# Interface Chemistry of a Minibinder Against a Helicobacter Phage Protein

The target was a phage virion morphogenesis protein from Helicobacter.

Target sequence: MAEIIISIEKLKGRLEKLSKVLANKKPLLRRIANTLQNVTEESFDKQTSPFGRRWKPNSPKTLAGKRGNKILIKSGHLSQSFTQKITGNSVRVGTNKTYAAIHQFGGKAGRGKKVNIPARPFMPIKSNGEIPKDLEDKLEKEVVDYLKDVLR

Starting binder sequence: MISKELREALEELFEQAMKMIFSMKKYAEEMKNGGTGWMNAPEENYDVSDIDYSKFEDFLDELDEEEEE

The two are predicted to dock like this:
Amino acid sequence: MAEIIISIEKLKGRLEKLSKVLANKKPLLRRIANTLQNVTEESFDKQTSPFGRRWKPNSPKTLAGKRGNKILIKSGHLSQSFTQKITGNSVRVGTNKTYAAIHQFGGKAGRGKKVNIPARPFMPIKSNGEIPKDLEDKLEKEVVDYLKDVLR
Amino acid sequence: MISKELREALEELFEQAMKMIFSMKKYAEEMKNGGTGWMNAPEENYDVSDIDYSKFEDFLDELDEEEEE
Repeated sequence: MAEIIISIEKLKGRLEKLSKVLANKKPLLRRIANTLQNVTEESFDKQTSPFGRRWKPNSPKTLAGKRGNKILIKSGHLSQSFTQKITGNSVRVGTNKTYAAIHQFGGKAGRGKKVNIPARPFMPIKSNGEIPKDLEDKLEKEVVDYLKDVLR
Repeated sequence: MISKELREALEELFEQAMKMIFSMKKYAEEMKNGGTGWMNAPEENYDVSDIDYSKFEDFLDELDEEEEE
């Protein structure tokens, strides 16, 4: 009898804790946003894409002269521009820098599209929607770990 | 075995979280076109119901084992 009563009370307590998470997901969303931002900023620190490939180095002319794109790496303007917005049941991590996409994906730029800009990916998503597998696993683990903490 | 009610609540919360996370896949094309902002979608629009999640399944198994002690 006492074991059945204790089991019922434990269940009710756990269901109440989960109901509170349903009502307010912001702590979970903040953990997810932090992970996404850290992966992105780490790409700049290591000069390596979130998929594990090193960025193409700057050319000697870019390093020596004034003709290169100096806003991307040395100035920190892009790498320090990432922000988080968490609203209700949503999370947003990103940048308002208009030049972010050409450096994320690569492409042709300049007058007449004569300049080829190599991709130096920093956000953990490809144009086809692919996300690194180890990031998918990490995000699953973060959600699981949060649920474990709630039920503790 | 944990109760049906506890299992369903955990599955619902996990699914909502994963839908929000994976909805960011929908916005890769917008980033390419706009050159700004990287965002996860706010709603549970992305279908994740057919994906197996080994860490979450291990967690449910751990809870089931606790109930049998």

All structures and outcomes described here were predicted computationally, and none was verified by experiment.

## The helical contact surface and its adjoining loops

The first variant combined E12R, A28G and E29K in the binder's first helix and was expected to bind more tightly than the starting design. G28 gave up the alanine's packing against target I125 and S127, but K29 reached S127, whereas the glutamate had had no steady partner. Position 12 still only grazed target L22. No single mutation could be credited, and all three were carried into the template, the best design so far, on which the next variant was built.

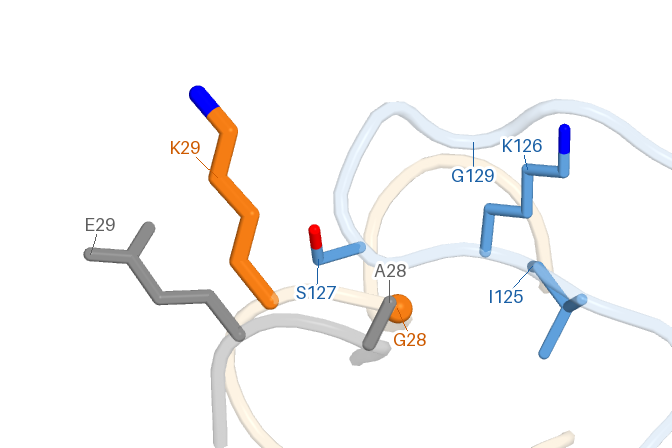
A28G and E29K beside target I125, K126, S127 and G129, with old side chains in gray, new ones in orange and target residues in blue. Throughout, dashed lines are the polar contacts of just the one model drawn; a bond that most other predictions lack is treated as absent in the text.

For A9P with S54Y, the prediction was a large setback, and the template was retained. Binder A9 had lightly touched target L15 and L18, while S54, in the second helix, had made a backbone hydrogen bond to target E140. The variant could not be placed reliably on the target. Proline may have disrupted the first helix, although the tyrosine could also have contributed.

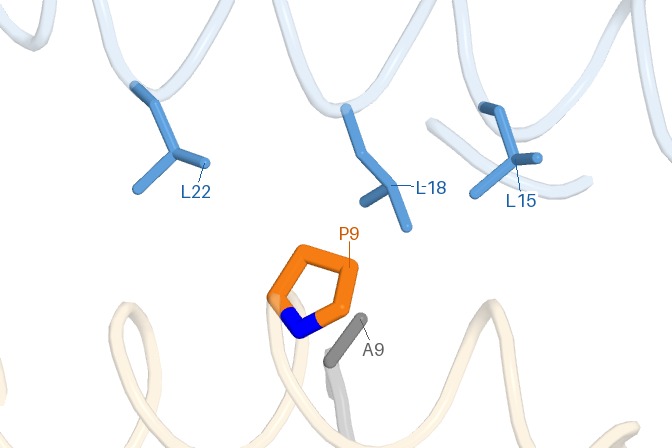
A9P with target L15, L18 and L22.

The computed effect of K25R with F56E on binding was strongly detrimental, and both were discarded. Binder K25 had lain against target G129 and I131 and formed a salt bridge with E136, while binder F56 had covered target V144 and L147. No dependable complex emerged. Bringing a carboxylate to that hydrophobic patch seemed a likelier cause than exchanging one basic residue for another.

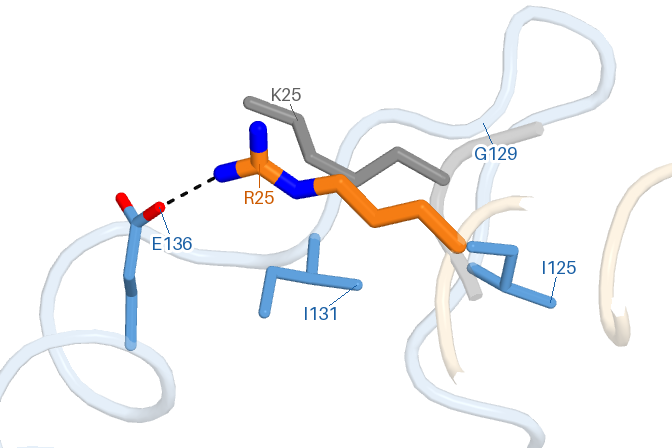
K25R among target I125, G129, I131 and E136.

After E5P and L13V, the binder showed rough parity in predicted affinity with the template, which stayed in place. P5 kept only slight contact with target L15, and V13 exchanged target L147 for L18 while retaining V21 and L22. Proline was perhaps tolerated because the start of a helix has less need of a backbone hydrogen bond donor.

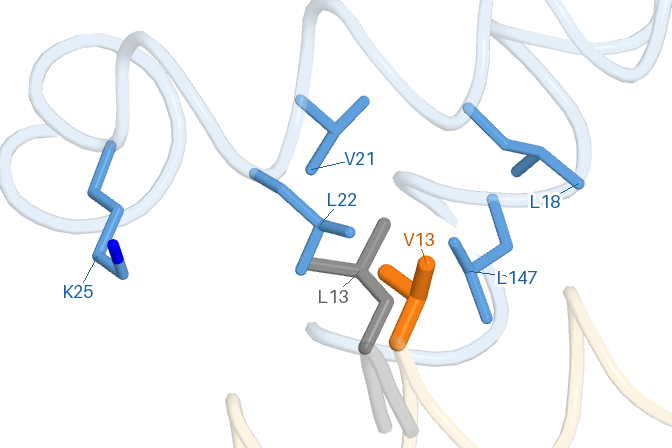
L13V facing target L18, V21, L22, K25 and L147.

When the binder took on P42S and K55R, its modelled engagement with the target was enhanced, and this variant became the template. Binder K55 had rested against target E140 and K141; R55 kept that packing, reached V144 and formed salt bridges with D137 and E140. The loop residue at binder position 42 moved from target N89 to S90. Arginine's broad, positively charged guanidinium group plausibly suited the acidic pair, but its contribution was not isolated.

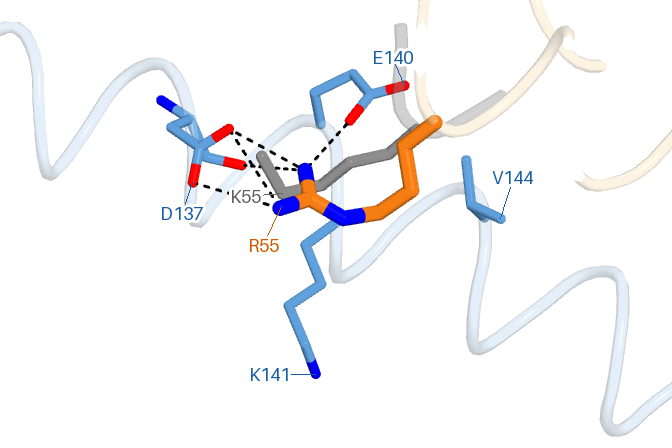
K55R with target D137, E140, K141 and V144.

L13I with Q16E rendered the binder neither more nor less potent in the prediction, and the pair was not adopted. Like valine before it, I13 traded target L147 for L18. E16 formed a salt bridge with target K25, which the glutamine had only brushed, without evident net benefit.

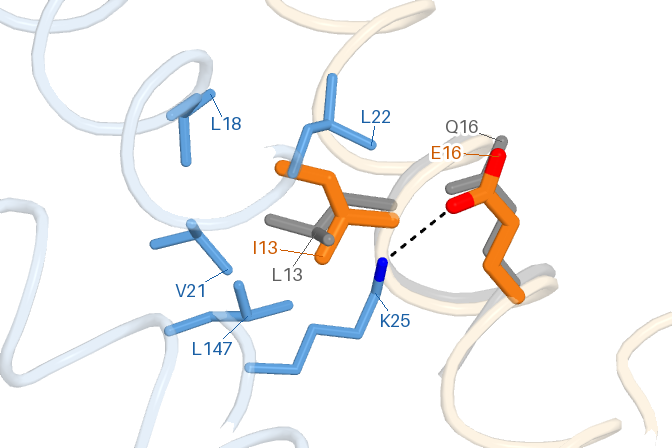
L13I and Q16E alongside target L18, V21, L22, K25 and L147.

The variant pairing L13I with M20I was expected to bind more tightly than the template, and replaced it. Here I13 gained target L18 while keeping V21, L22 and L147. I20 retained the methionine's contacts with target L29 and N89 but released target K25, and binder A9, L10 and R12 gained packing nearby. The helix may have seated better as a whole; given the preceding result, M20I or the combination probably mattered more than L13I alone.

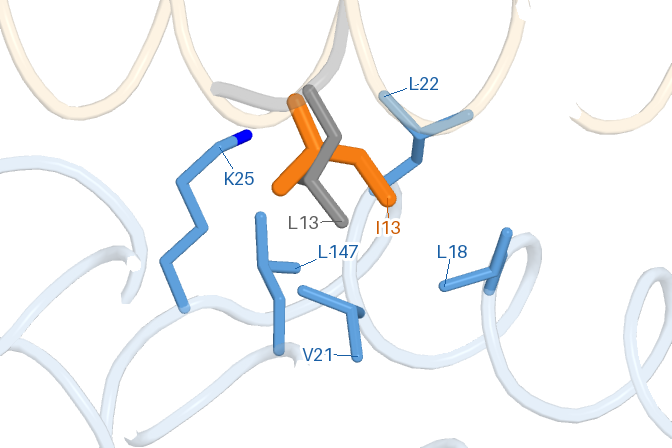
L13I against target L18, V21, L22, K25 and L147.

F14Y with G28A amounted to a neutral change in predicted binding and was not kept. Y14 stayed on target V143 and V144 but lost E140, while A28 recovered its packing against target I125 and S127. Either the changes offset each other or neither mattered much.

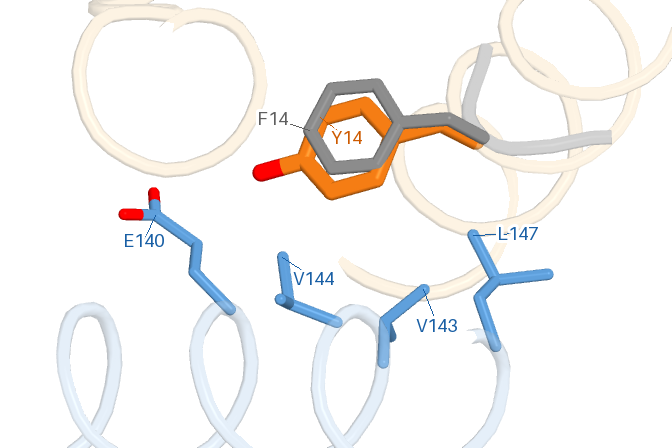
F14Y near target E140, V143, V144 and L147.

## The strand and the interface periphery

The modelled effect of G28A with N40T was neutral, leaving the template unchanged. A28 again met target I125 and S127. In the binder's strand, T40 preserved the asparagine's hydrogen bond and packing with target R92, suggesting that either small polar residue could serve there.

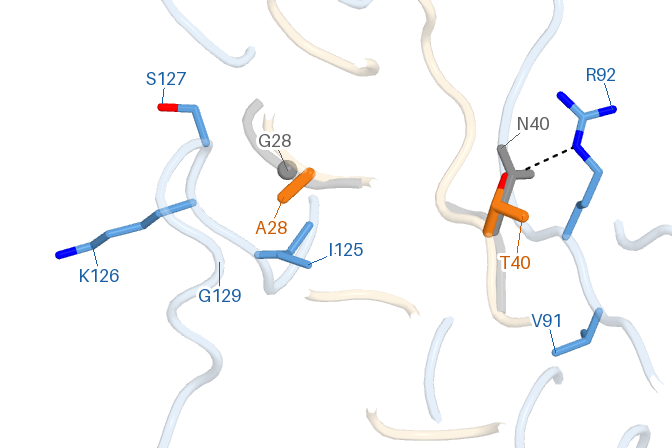
G28A and N40T with target V91, R92, I125 and S127.

After G35V and E66T, the binder showed a loss in predicted affinity, and both were dropped. Loop position 35 remained marginal, brushing target K97 and T98 instead of T98 and A101. T66 lost the salt bridge to target R14, although binder E67 formed bridges to target K10 and R14. Binder L6 and L63 also parted from target L15 and L151, respectively, which may have contributed.

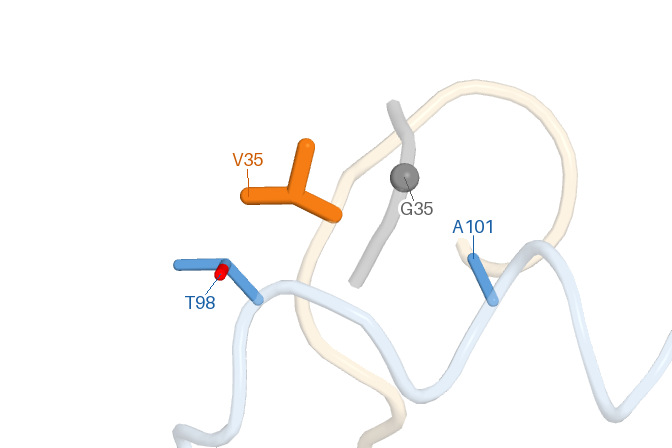
G35V near target T98 and A101.

With N40W and E62R, the binder's computed engagement was impaired, so the template stood. W40 still lay against target R92 but no longer hydrogen bonded to it. R62 lost the glutamate's slight contact with target K148. The missing hydrogen bond and the added positive charge near a lysine were both plausible costs.

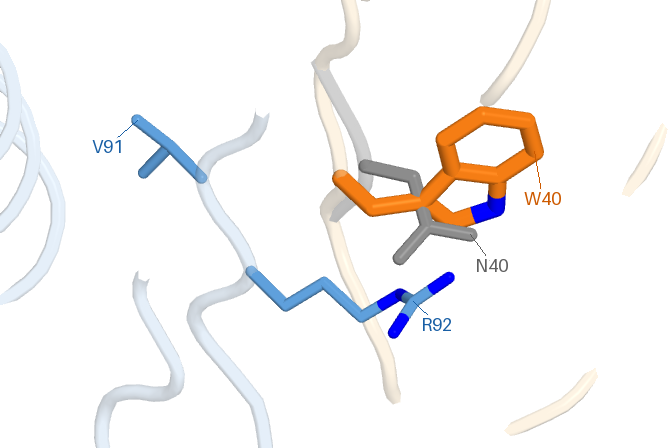
N40W beside target V91 and R92.

## The hydrophobic center

I21W, Y53N and F59K together rendered the binder far less potent in the prediction and were rejected. Binder I21 had nestled against target I32 and L139, F59 had covered target V144, L147 and K148, and Y53 had scarcely reached target E140. No reliable bound arrangement was obtained. Excess bulk at position 21 or charge at position 59 could each have disturbed the hydrophobic packing.

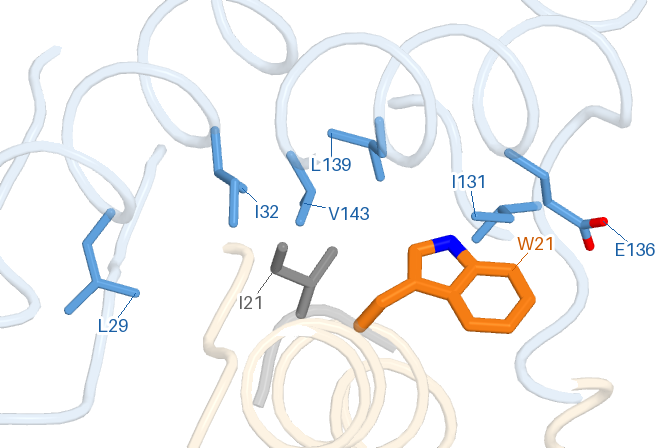
I21W among target L29, I32, I131, L139 and V143.

The variant carrying F22I and F56Q was expected to bind far more weakly than the template and was set aside. Binder F22 had contacted target I131, E136 and L139, and F56 had contacted target E140, V144 and L147. Neither replacement held any steady contact. Isoleucine presumably lacked the ring's reach and glutamine its hydrophobic surface, though their effects could not be separated.

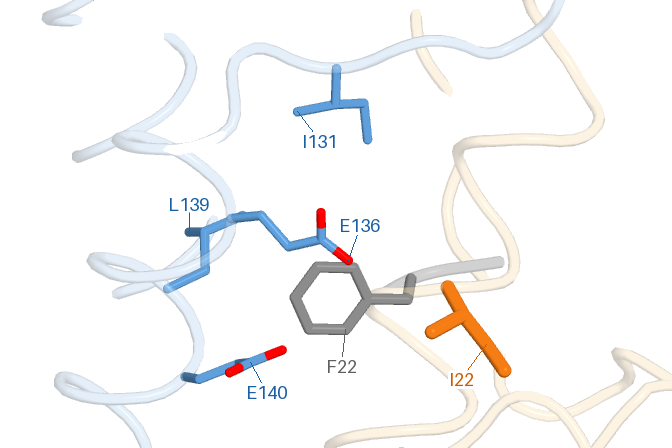
F22I with target I131, E136, L139 and E140.

For Q16E, M18H and E62W, the computed result was a large setback, and none was retained. The local contacts did not explain it: E16 formed a salt bridge with target K25, H18 added a hydrogen bond to target E140, and W62 settled against target K148. Binder F14, however, lost target E140, V143 and V144, possibly reflecting a wider shift in fit. The earlier tolerance of Q16E cast suspicion on the other two mutations.

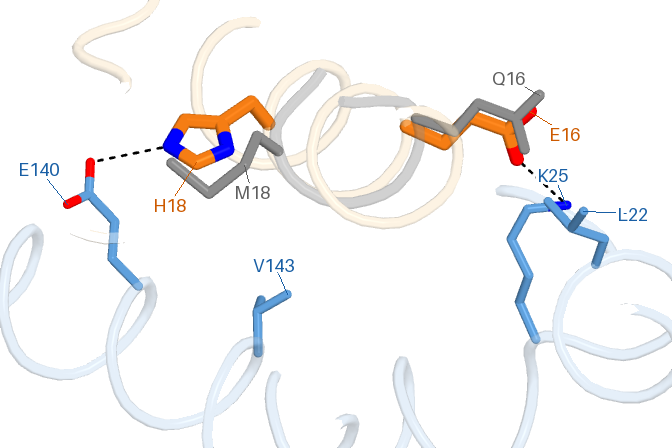
Q16E and M18H with target L22, K25, E140 and V143.

The predicted effect of M18F with F59T was strongly detrimental, and the template was kept. F18 contacted target E140 as methionine had, whereas T59 retained target V144 and K148 but lost L147. Binder L10 also withdrew from target L147 and L151. The small threonine may have left this patch underfilled, although replacing M18 had now twice accompanied a large loss.

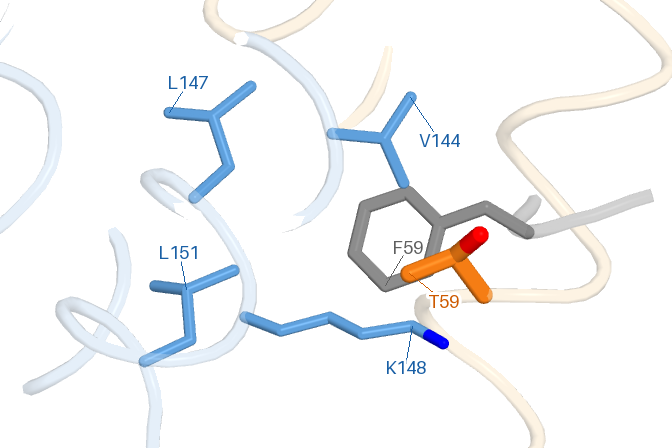
F59T facing target V144, L147, K148 and L151.

After F14N, A17T and E66D, modelled affinity was about level with that of the template, which was not replaced. N14 kept only a trace of the phenylalanine's packing, at target V143, and D66 lost the salt bridge to target R14. T17 retained target V143 and added L28. Unless that addition compensated, neither binder F14 nor the E66 bridge was essential, so losing their contacts was a doubtful explanation for earlier setbacks.

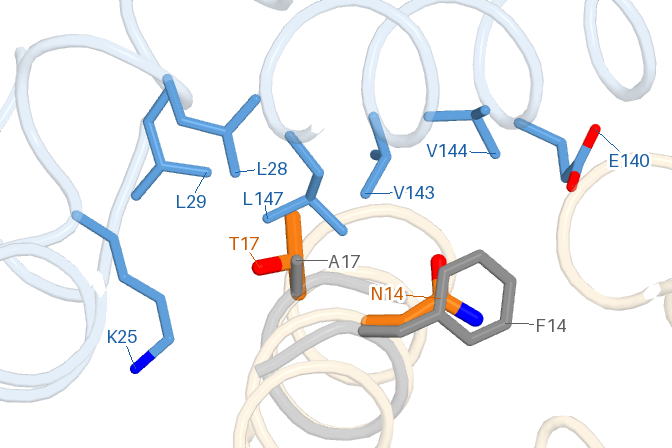
A17T and F14N near target L28, E140, V143 and V144.

## The strand and the flanking helical sites

When the binder took on I13F, W38T and R55M, its predicted engagement was impaired, and the variant was discarded. F13 lost target L18 but added K25, L28 and Y146. Binder W38 had spread over target K85 and R92 through T95, hydrogen bonding to N96 and the T95 backbone; T38 kept only R92 and G94. M55 forfeited the salt bridges to target D137 and E140. These losses may have outweighed the phenylalanine's added packing.

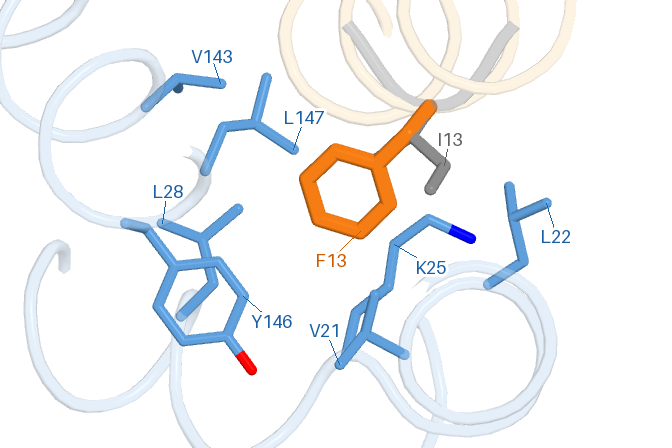
I13F among target V21, L22, K25, L28, Y146 and L147.

Q16E with W38A rendered the binder less potent in the model and was not carried forward. E16 again paired with target K25, while A38 retained only target R92 from the tryptophan's broad footprint. Since Q16E had appeared in a neutral variant and both replacements of W38 accompanied losses, removal of the indole was the likelier cause.

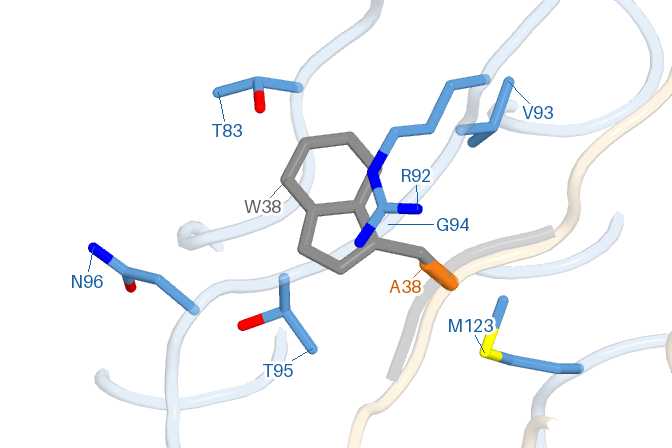
W38A beside target R92, V93, G94, T95 and N96.

The variant combining A41S, E44A and L63I was expected to bind far more weakly and was rejected. S41 kept its backbone pairing with target V91 and added a hydrogen bond to it. A44 lost the hydrogen bond to target N89, and I63 only grazed target L151, where leucine had packed. Binder F22 and F56 also lost hydrophobic contacts, but the local changes did not clearly explain so large a decline.

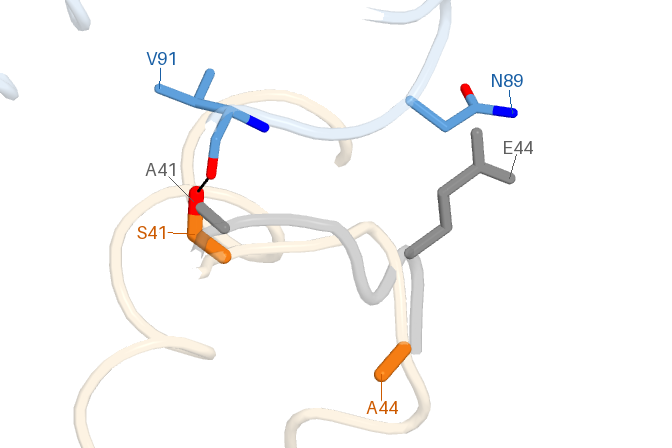
A41S and E44A with target N89 and V91.

## The interface as a whole

The best design was the template established by L13I and M20I, which also carried E12R, A28G, E29K, P42S and K55R. Its predicted binding was far better than that of the starting design.

Final binder sequence: MISKELREALERIFEQAMKIIFSMKKYGKEMKNGGTGWMNASEENYDVSDIDYSRFEDFLDELDEEEEE

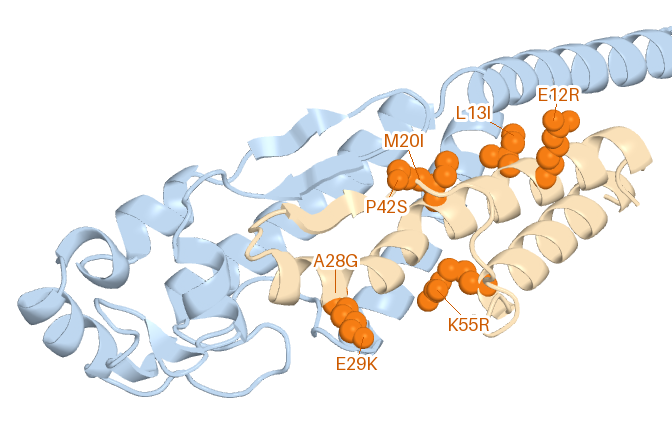
The final complex, with the target in pale blue, the binder in pale orange and side chains that differ from the start as orange spheres.

Because mutations always came in groups, preferences at single positions remained inferences. The predictions favored a hydrophobic face spanning both binder helices: L10 and I13 against target L18 and L147, I20 against target L29, I21 and F22 around target L139, and F56 and F59 over target V144 and L147. They also supported keeping binder M18, E44 and L63. In the binder's strand, whose backbone paired with target V91 and V93, they favored tryptophan at position 38 and a small hydrogen-bonding residue at 40. Basic binder residues suited the acidic stretch, with K25 at target E136 and R55 at target D137 and E140.

Binder positions 14 and 28 appeared more permissive. The predictions argued against proline well inside the first helix, tryptophan at binder positions 21 or 40, smaller residues at 22 or 38, and polar or charged replacements for F56 and F59.